# Designing a minibinder for a DinB-like protein

The target was a DinB-like domain-containing protein from the Bacteroidota/Chlorobiota group.

Target sequence: MRGSVEGKRMYGLFEDLYDGEPWLGVNMMSNLRKISASQAAARPLENCNTIWEITQHMILWRENVLERLHDKVLMSPEDNYIEKVLDTSSGAWEAVLQELKKSQQDWKAYLENVREEELNKVYGPNNQDYYKHIHGILQHDAYHLGQIILLLKFV

Starting binder: MSRKLALEILDEMTEHYKKRDPEAYEEVKRLRAAVAAIGDEDKEFPSSDPIVLAIQAYGNEATRPPV

Predicted complex (target, then binder):
């Protein structure tokens, strides 16, 4: 059987949180599409990341975890994927949103095809199964969406 | 866990801890040396093996995403 029941159910959760109707009532793209590059780059709270920095962090962690699920041995990066944003043009912000879209396409393809036995595999470096990594990145998306929505009140 | 995968994980963990934690760095290097000393290159470790458990204790921290 191609894919799995659990993979397809998690596919639906990833879709909902990205641009659909998740249980929590807000989604990533409806909030990110309505802001400008200058709003994304703004730092209204001095000791907090910007919306831009959080969005890049989400993309890079989505990519890291997806590589782990393809048997790549990866540690957490030193900078935690919090990267300095040098080009804050509208074109650069659009490019970030296109990277997020590509990460979403890659994740959906994985979840559509992942077999049940693969979900039960343990990722060697940390003794956590693939299911926990997938659920973890979904939780991570929701966590940072909450931060983005809070920051939107100040930009 | 195969011997080959164990060595790959230990190499990545060695690099990870080198700048972050000198005590972990030395322990991970010692663990790598012990695995490398096993002459059977096709060795497979069961999940309950103390070597696997030790690798994963350091790996759990080294793979944790801070938010």
């Amino acid at each position: 059987m191609r894919g799995s029941v659990e993979g397809k159910r998690m596919y639906g959760l990833f879709e909902d949180l990205y641009d659909g109707e998740p249980w929590l009532g807000v989604n990533m793209m409806s909030n990110l599409r309505k802001i400008s590059a200058s709003q994304a780059a703004a730092r209204p709270l001095e000791n907090c990341n910007t919306i831009w920095e959080i969005t890049q962090h989400m993309i890079l962690w989505r990519e890291n975890v997806l590589e782990r699920l393809h048997d790549k041995v990866l540690m957490s990066p030193e900078d935690n994927y919090i990267e300095k944003v040098l080009d804050t043009s509208s074109g650069a912000w659009e490019a970030v949103l296109q990277e997020l879209k590509k990460s979403q396409q890659d994740w959906k393809a994985y979840l559509e095809n992942v077999r049940e036995e693969e979900l039960n595999k343990v990722y060697g470096p940390n003794n956590q199964d693939y299911y926990k990594h997938i659920h973890g990145i979904l939780q991570h998306d929701a966590y940072h969406l909450g931060q983005i929505i809070l920051l939107l009140k100040f930009v | 866990m195969s011997r080959k995968l164990a060595l790959e994980i230990l190499d990545e963990m060695t690099e990870h801890y080198k700048k972050r934690d000198p005590e972990a760095y030395e322990e991970v290097k010692r663990l790598r040396a012990a695995v490398a000393a096993i002459g059977d290159e096709d060795k497979e470790f069961p999940s309950s093996d103390p070597i696997v458990l030790a690798i994963q204790a350091y790996g759990n921290e080294a793979t944790r995403p801070p938010v």

All structures and outcomes here are computed predictions and may not reflect real binding.

## The binder's C-terminal tail

In the first trial, putting Ser48Asp + Pro65Leu into the binder raised its predicted affinity. In the tail, Pro65 had rested against the target's Trp61; leucine kept that contact and also reached His140. Binder position 48 made no lasting contact either way, so leucine's reach was the likelier, though unisolated, cause. Both mutations were kept.

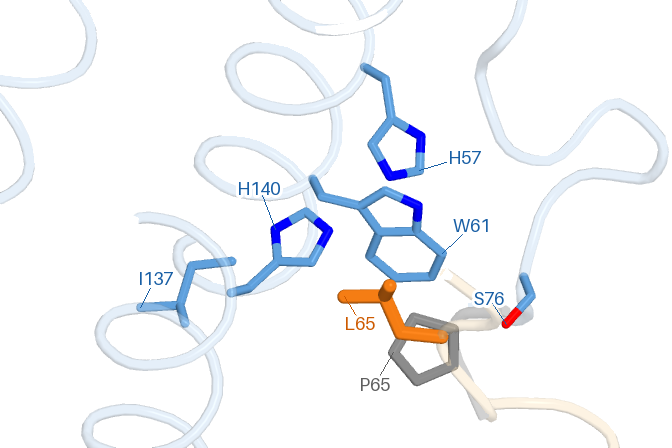
Pro65Leu, with the old side chain gray, the new one orange and target residues, including Trp61 and His140, blue. Throughout, dashed lines are the polar contacts of just the one model drawn; only those that persist from model to model count as bonds in the text.

For Arg64Thr + Val67Leu, binding was expected to be far weaker than for the best design so far. The binder shifted: Leu67 left the target's Tyr143 for Cys48, Gln147, Leu150 and Leu151, while backbone hydrogen bonds from binder residues 62–64 to the target's Ser76 and Arg68 were lost. The new contacts apparently could not replace that anchoring.

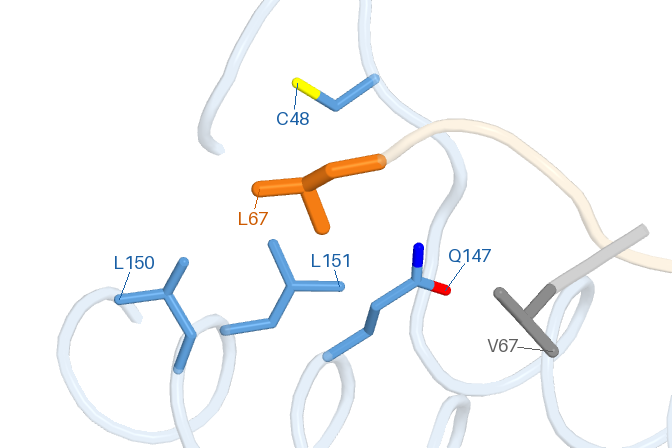
Val67Leu near target Cys48, Gln147, Leu150 and Leu151, with the old binder laid onto the new pose.

## Helices 1 and 3

With Ile9Leu + Thr63Val, the binder was predicted to hold the target far less firmly, and no reliable pose emerged. Ile9, in helix 1, had lain against the target's Val73, Gly124 and Pro125. Thr63, in helix 3, had hydrogen-bonded to the target's Asn126. Valine lacks threonine's hydroxyl, a plausible cost, though either mutation could have been responsible.

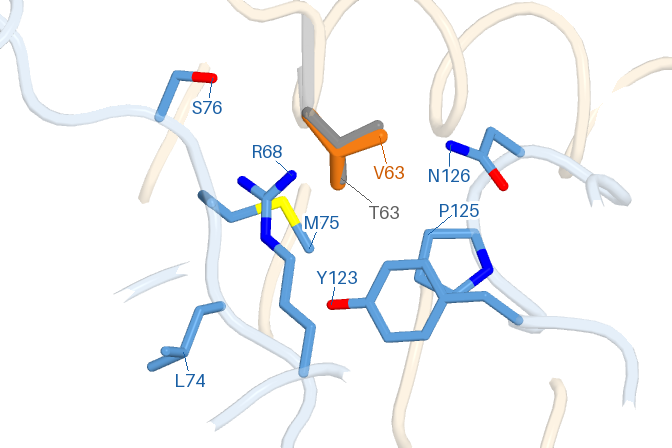
Thr63Val near target Arg68, Met75, Ser76 and Asn126.

Introducing Arg20Ser + Thr63Ser lowered predicted affinity. Ser63 preserved threonine's hydrogen bonds but, lacking its methyl group, no longer nestled against the target's Arg68 and Met75. In helix 1, Ser20 lost arginine's contact with the target's Glu78. Either loss might have mattered.

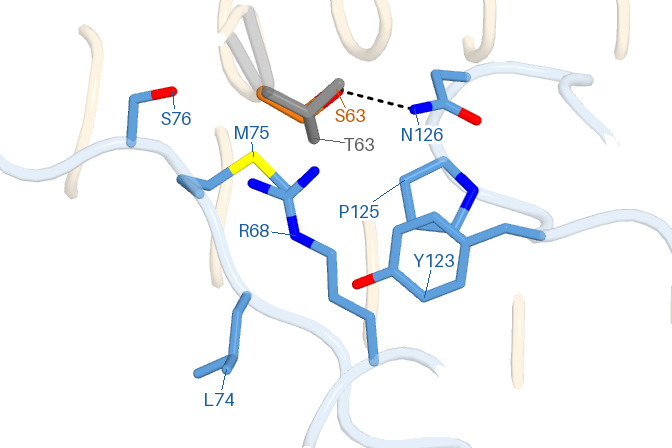
Thr63Ser near target Arg68, Met75, Ser76 and Asn126.

For Gly59Met, we would expect far weaker binding, and the model found no dependable pose. Gly59, in helix 3, had only grazed the target's Pro125 and Asn126. Glycine lets a helix approach closely, and there was probably no room for methionine.

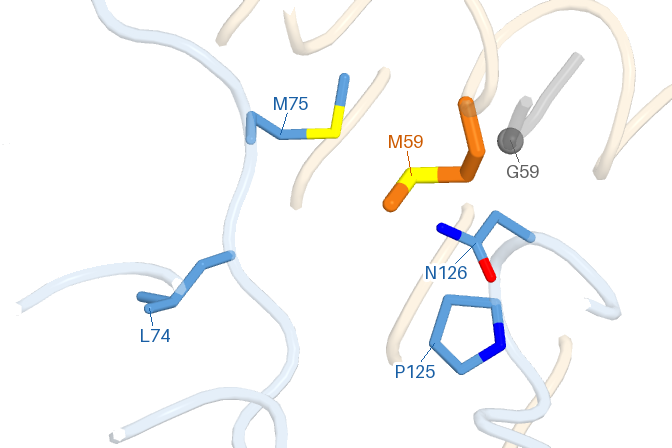
Gly59Met near target Pro125 and Asn126.

With Ile9Phe + Arg20Asn, the modelled grip was far weaker. Phe9 met the same target residues as isoleucine, but the binder's Met1 and Gln56 lost contact with the target's Gly124, perhaps displaced by the ring's bulk. The shorter Asn20 scarcely reached the target's Glu78.

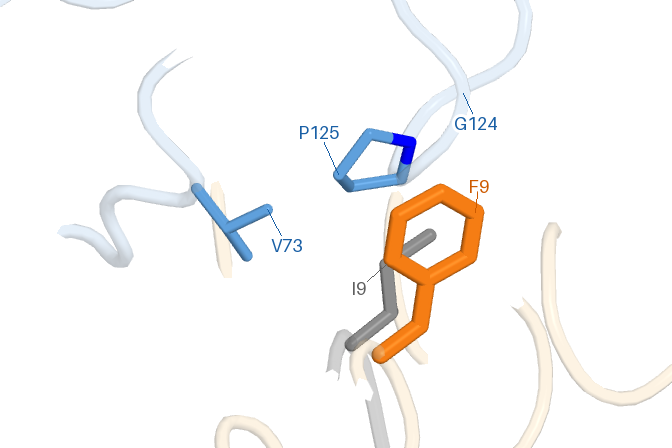
Ile9Phe near target Val73, Gly124 and Pro125.

When Met13Leu + Asn60Met went into the binder, predicted affinity rose. Leu13, in helix 1, retained contact with the target's Met75. In helix 3, Met60 traded asparagine's hydrogen bond to the target's Gln128 for packing against Asn126 and Gln128. Even polar side chains offer carbon surfaces to cover, which may have helped, but neither mutation was tested alone. Both were carried forward.

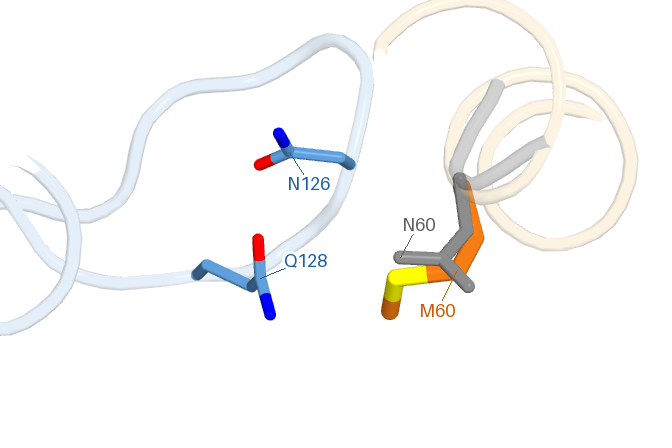
Asn60Met near target Asn126 and Gln128.

## The outer loop and the helical contact face

For Lys43Tyr, expected binding was on par with the best design so far. Neither side chain at this binder loop position engaged the target steadily, and the mutation was not kept.

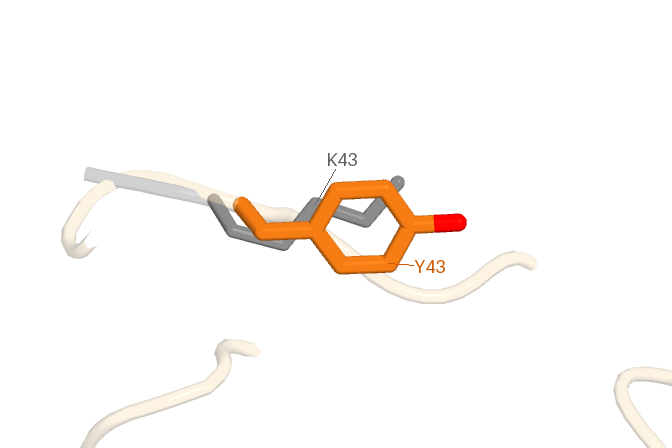
Lys43Tyr, with no target residue close enough to be drawn.

With Glu12Asp + Gln56Ser, the predicted hold loosened sharply. Asp12, in helix 1, still touched the target's Val73 and Met75. In helix 3, however, Ser56 lost glutamine's hydrogen bond to the backbone of the target's Gly124, probably through lack of reach. The binder's Met60 also left the target's Asn126.

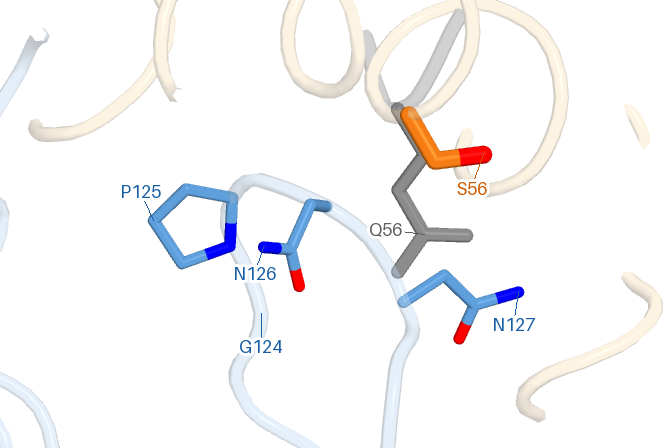
Gln56Ser near target Gly124, Asn126 and Asn127.

Putting His16Phe into helix 1 left predicted affinity about level. Both rings lay against the target's Met75, suggesting that histidine's polar atoms mattered little here. Histidine stayed.

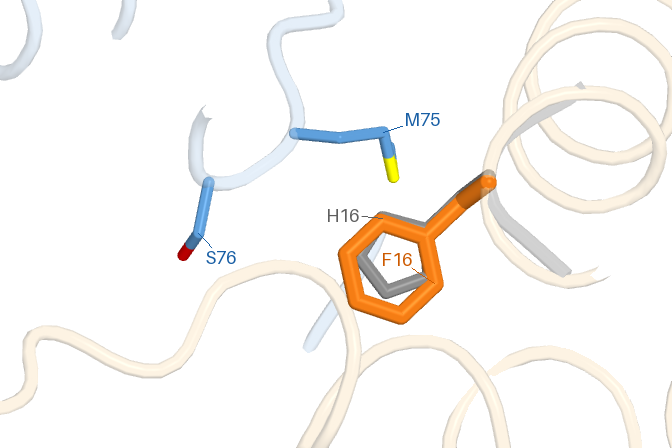
His16Phe near target Met75 and Ser76.

For Glu8Gly + Arg20Phe, expected binding was weaker. Gly8 gave up glutamate's contact with the target's Val73, and glycine can also destabilize a helix. Phe20 still touched the target's Glu78, but without a positive charge to complement it.

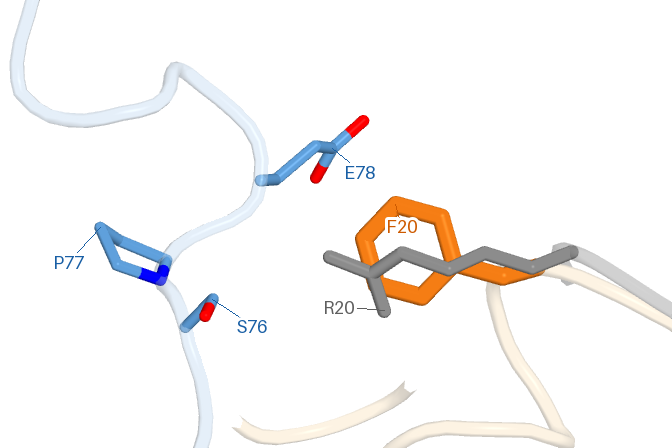
Arg20Phe near target Ser76, Pro77 and Glu78.

## Where helix 3 meets the tail

With Ala62Gly, the binder was predicted to hold less firmly. Gly62 still paired with the backbone of the target's Ser76, but lost alanine's additional backbone hydrogen bond to that residue. Greater flexibility may have loosened this part of helix 3.

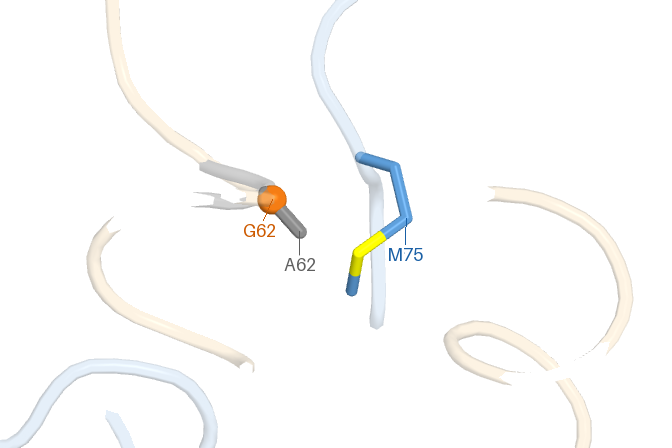
Ala62Gly near target Met75.

Introducing Pro66Gly raised predicted affinity. Proline had leaned on the target's Asn80, whereas the glycine backbone hydrogen-bonded to the target's His57 and His140. The binder's Val67 gained a backbone hydrogen bond to Asn80, Leu65 reached the target's Gly136, and Gln56 replaced Met60 against the target's Asn126. Removing proline's ring frees an amide NH and relaxes the backbone, which probably let the tail settle. This mutation joined the best design so far.

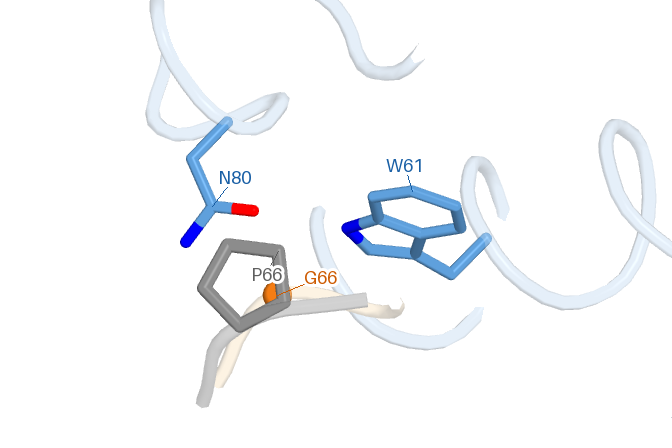
Pro66Gly near target Trp61 and Asn80.

For Met60Phe, we would expect roughly unchanged binding. The ring covered the target's Gln128 as methionine had, while the binder's Gln56 slipped off the target's Asn126. Extra bulk offered no evident benefit, so methionine remained.

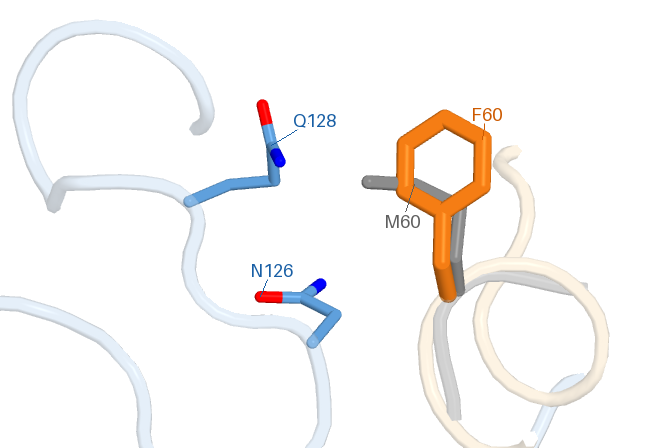
Met60Phe near target Asn126 and Gln128.

## Contacts along the target's loops

With Met1Leu + Arg20Trp, the computed hold was far weaker. At the binder's N-terminus, Leu1 lost methionine's contact with the target's Gly124. Trp20 still touched the target's Glu78, which gained a salt bridge to the binder's Lys19. These contacts did not readily explain so large a drop.

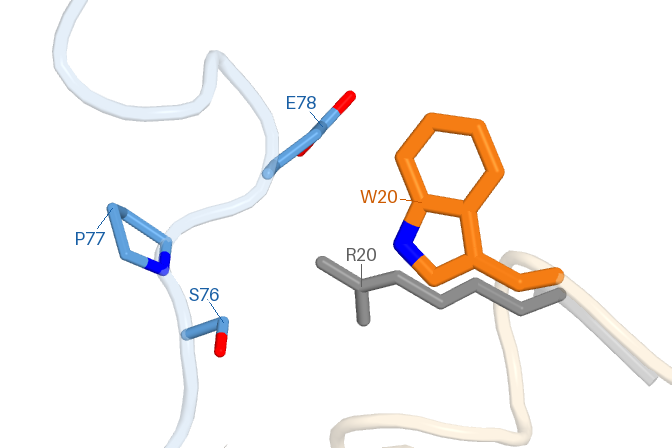
Arg20Trp near target Ser76, Pro77 and Glu78.

When Gln56Pro + Ala62Ser entered the binder, predicted affinity fell steeply and no trustworthy pose remained. Proline could not supply glutamine's hydrogen bond to the target's Gly124 and may have distorted helix 3. Serine's share of the loss was unclear.

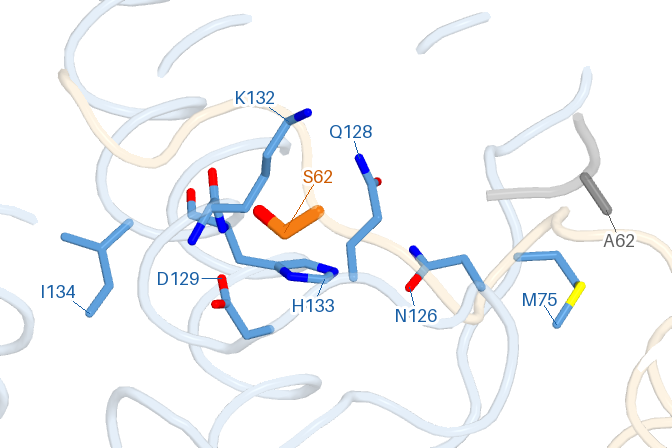
Ala62Ser laid onto the earlier design's pose, near target Met75, Asn126 and Gln128.

For Thr63Asn, expected binding was far weaker. Asn63 still hydrogen-bonded to the target's Arg68 and Asn126, but its backbone lost the bond to Ser76. The binder's Ile9 and Gln56 also lost contact with the target's Gly124 and Asn126, respectively. The larger amide probably fitted poorly, so hydrogen bonding to Asn126 seemed insufficient by itself.

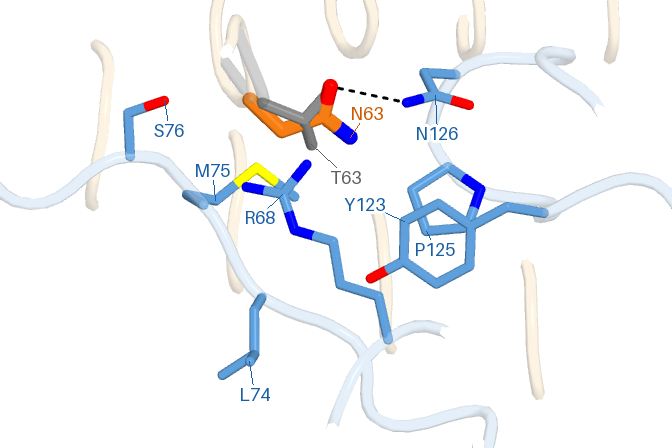
Thr63Asn near target Arg68, Met75, Ser76 and Asn126.

With His16Leu + Ala62Ser, the binder was modelled as holding far less firmly. Ser62 kept alanine's backbone bonds, but Leu16 lost the target's Met75, and the binder's Ile9 and Gln56 shed the same contacts as in the previous trial. Since phenylalanine had been tolerated at 16, a ring may matter there, although Ser62 could also have contributed.

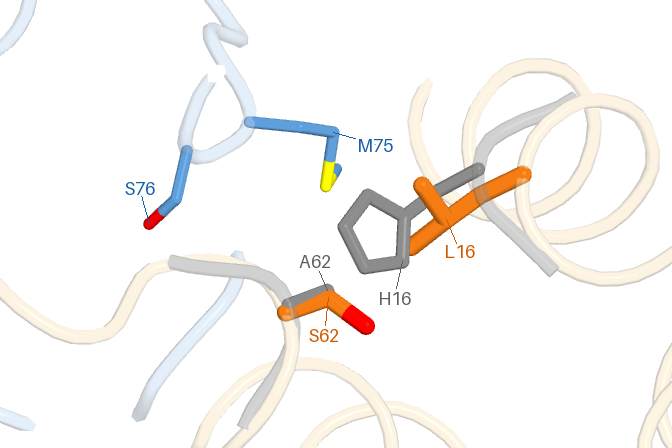
His16Leu + Ala62Ser near target Met75 and Ser76.

Putting Glu12Phe + Thr63Val into the binder greatly reduced predicted affinity and left its placement uncertain. Phenylalanine may have crowded the target's Val73 and Met75, where glutamate had rested. Both Val63 variants lacked a credible pose, implicating the missing hydroxyl without isolating it.

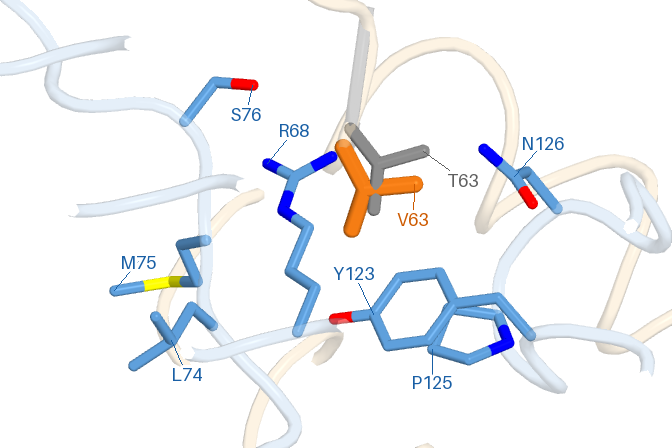
Thr63Val near target Arg68, Met75, Ser76 and Asn126.

## What the target wants from a binder

The best design overall carried Met13Leu + Ser48Asp + Asn60Met + Pro65Leu + Pro66Gly. Its interface was confidently modelled, and it was predicted to bind far more strongly than the starting binder.

Final binder: MSRKLALEILDELTEHYKKRDPEAYEEVKRLRAAVAAIGDEDKEFPSDDPIVLAIQAYGMEATRLGV

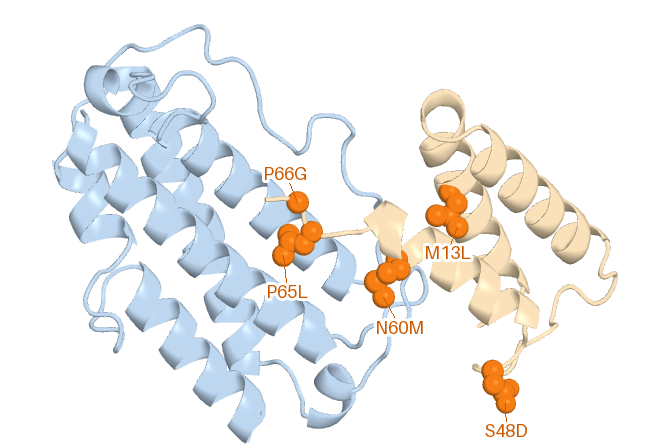
The final complex, with the target pale blue, the binder pale orange and side chains that differ from the start as orange spheres.

The predictions favored a closely fitted helix 3: glycine at 59, alanine at 62 and threonine at 63, with the backbone of 62–64 bonded to the target's Ser76. Glutamine at binder position 56 reached the target's Gly124, and methionine or phenylalanine at 60 covered its Gln128. In the tail, they favored leucine at 65 against the target's Trp61 and His140, flexible glycine at 66, and retaining Arg64 and Val67.

In helix 1, the favored pattern was Glu8, Ile9, Glu12, Leu13 and a ring at 16 along the target's Val73 and Met75, with Arg20 beside its Glu78. Much of this evidence came from paired mutations, making individual preferences tentative. The clearest things to avoid, by these predictions, were bulk at binder position 59, glycine at 62, asparagine at 63, and changes that pulled the binder's backbone away from the target's Ser76.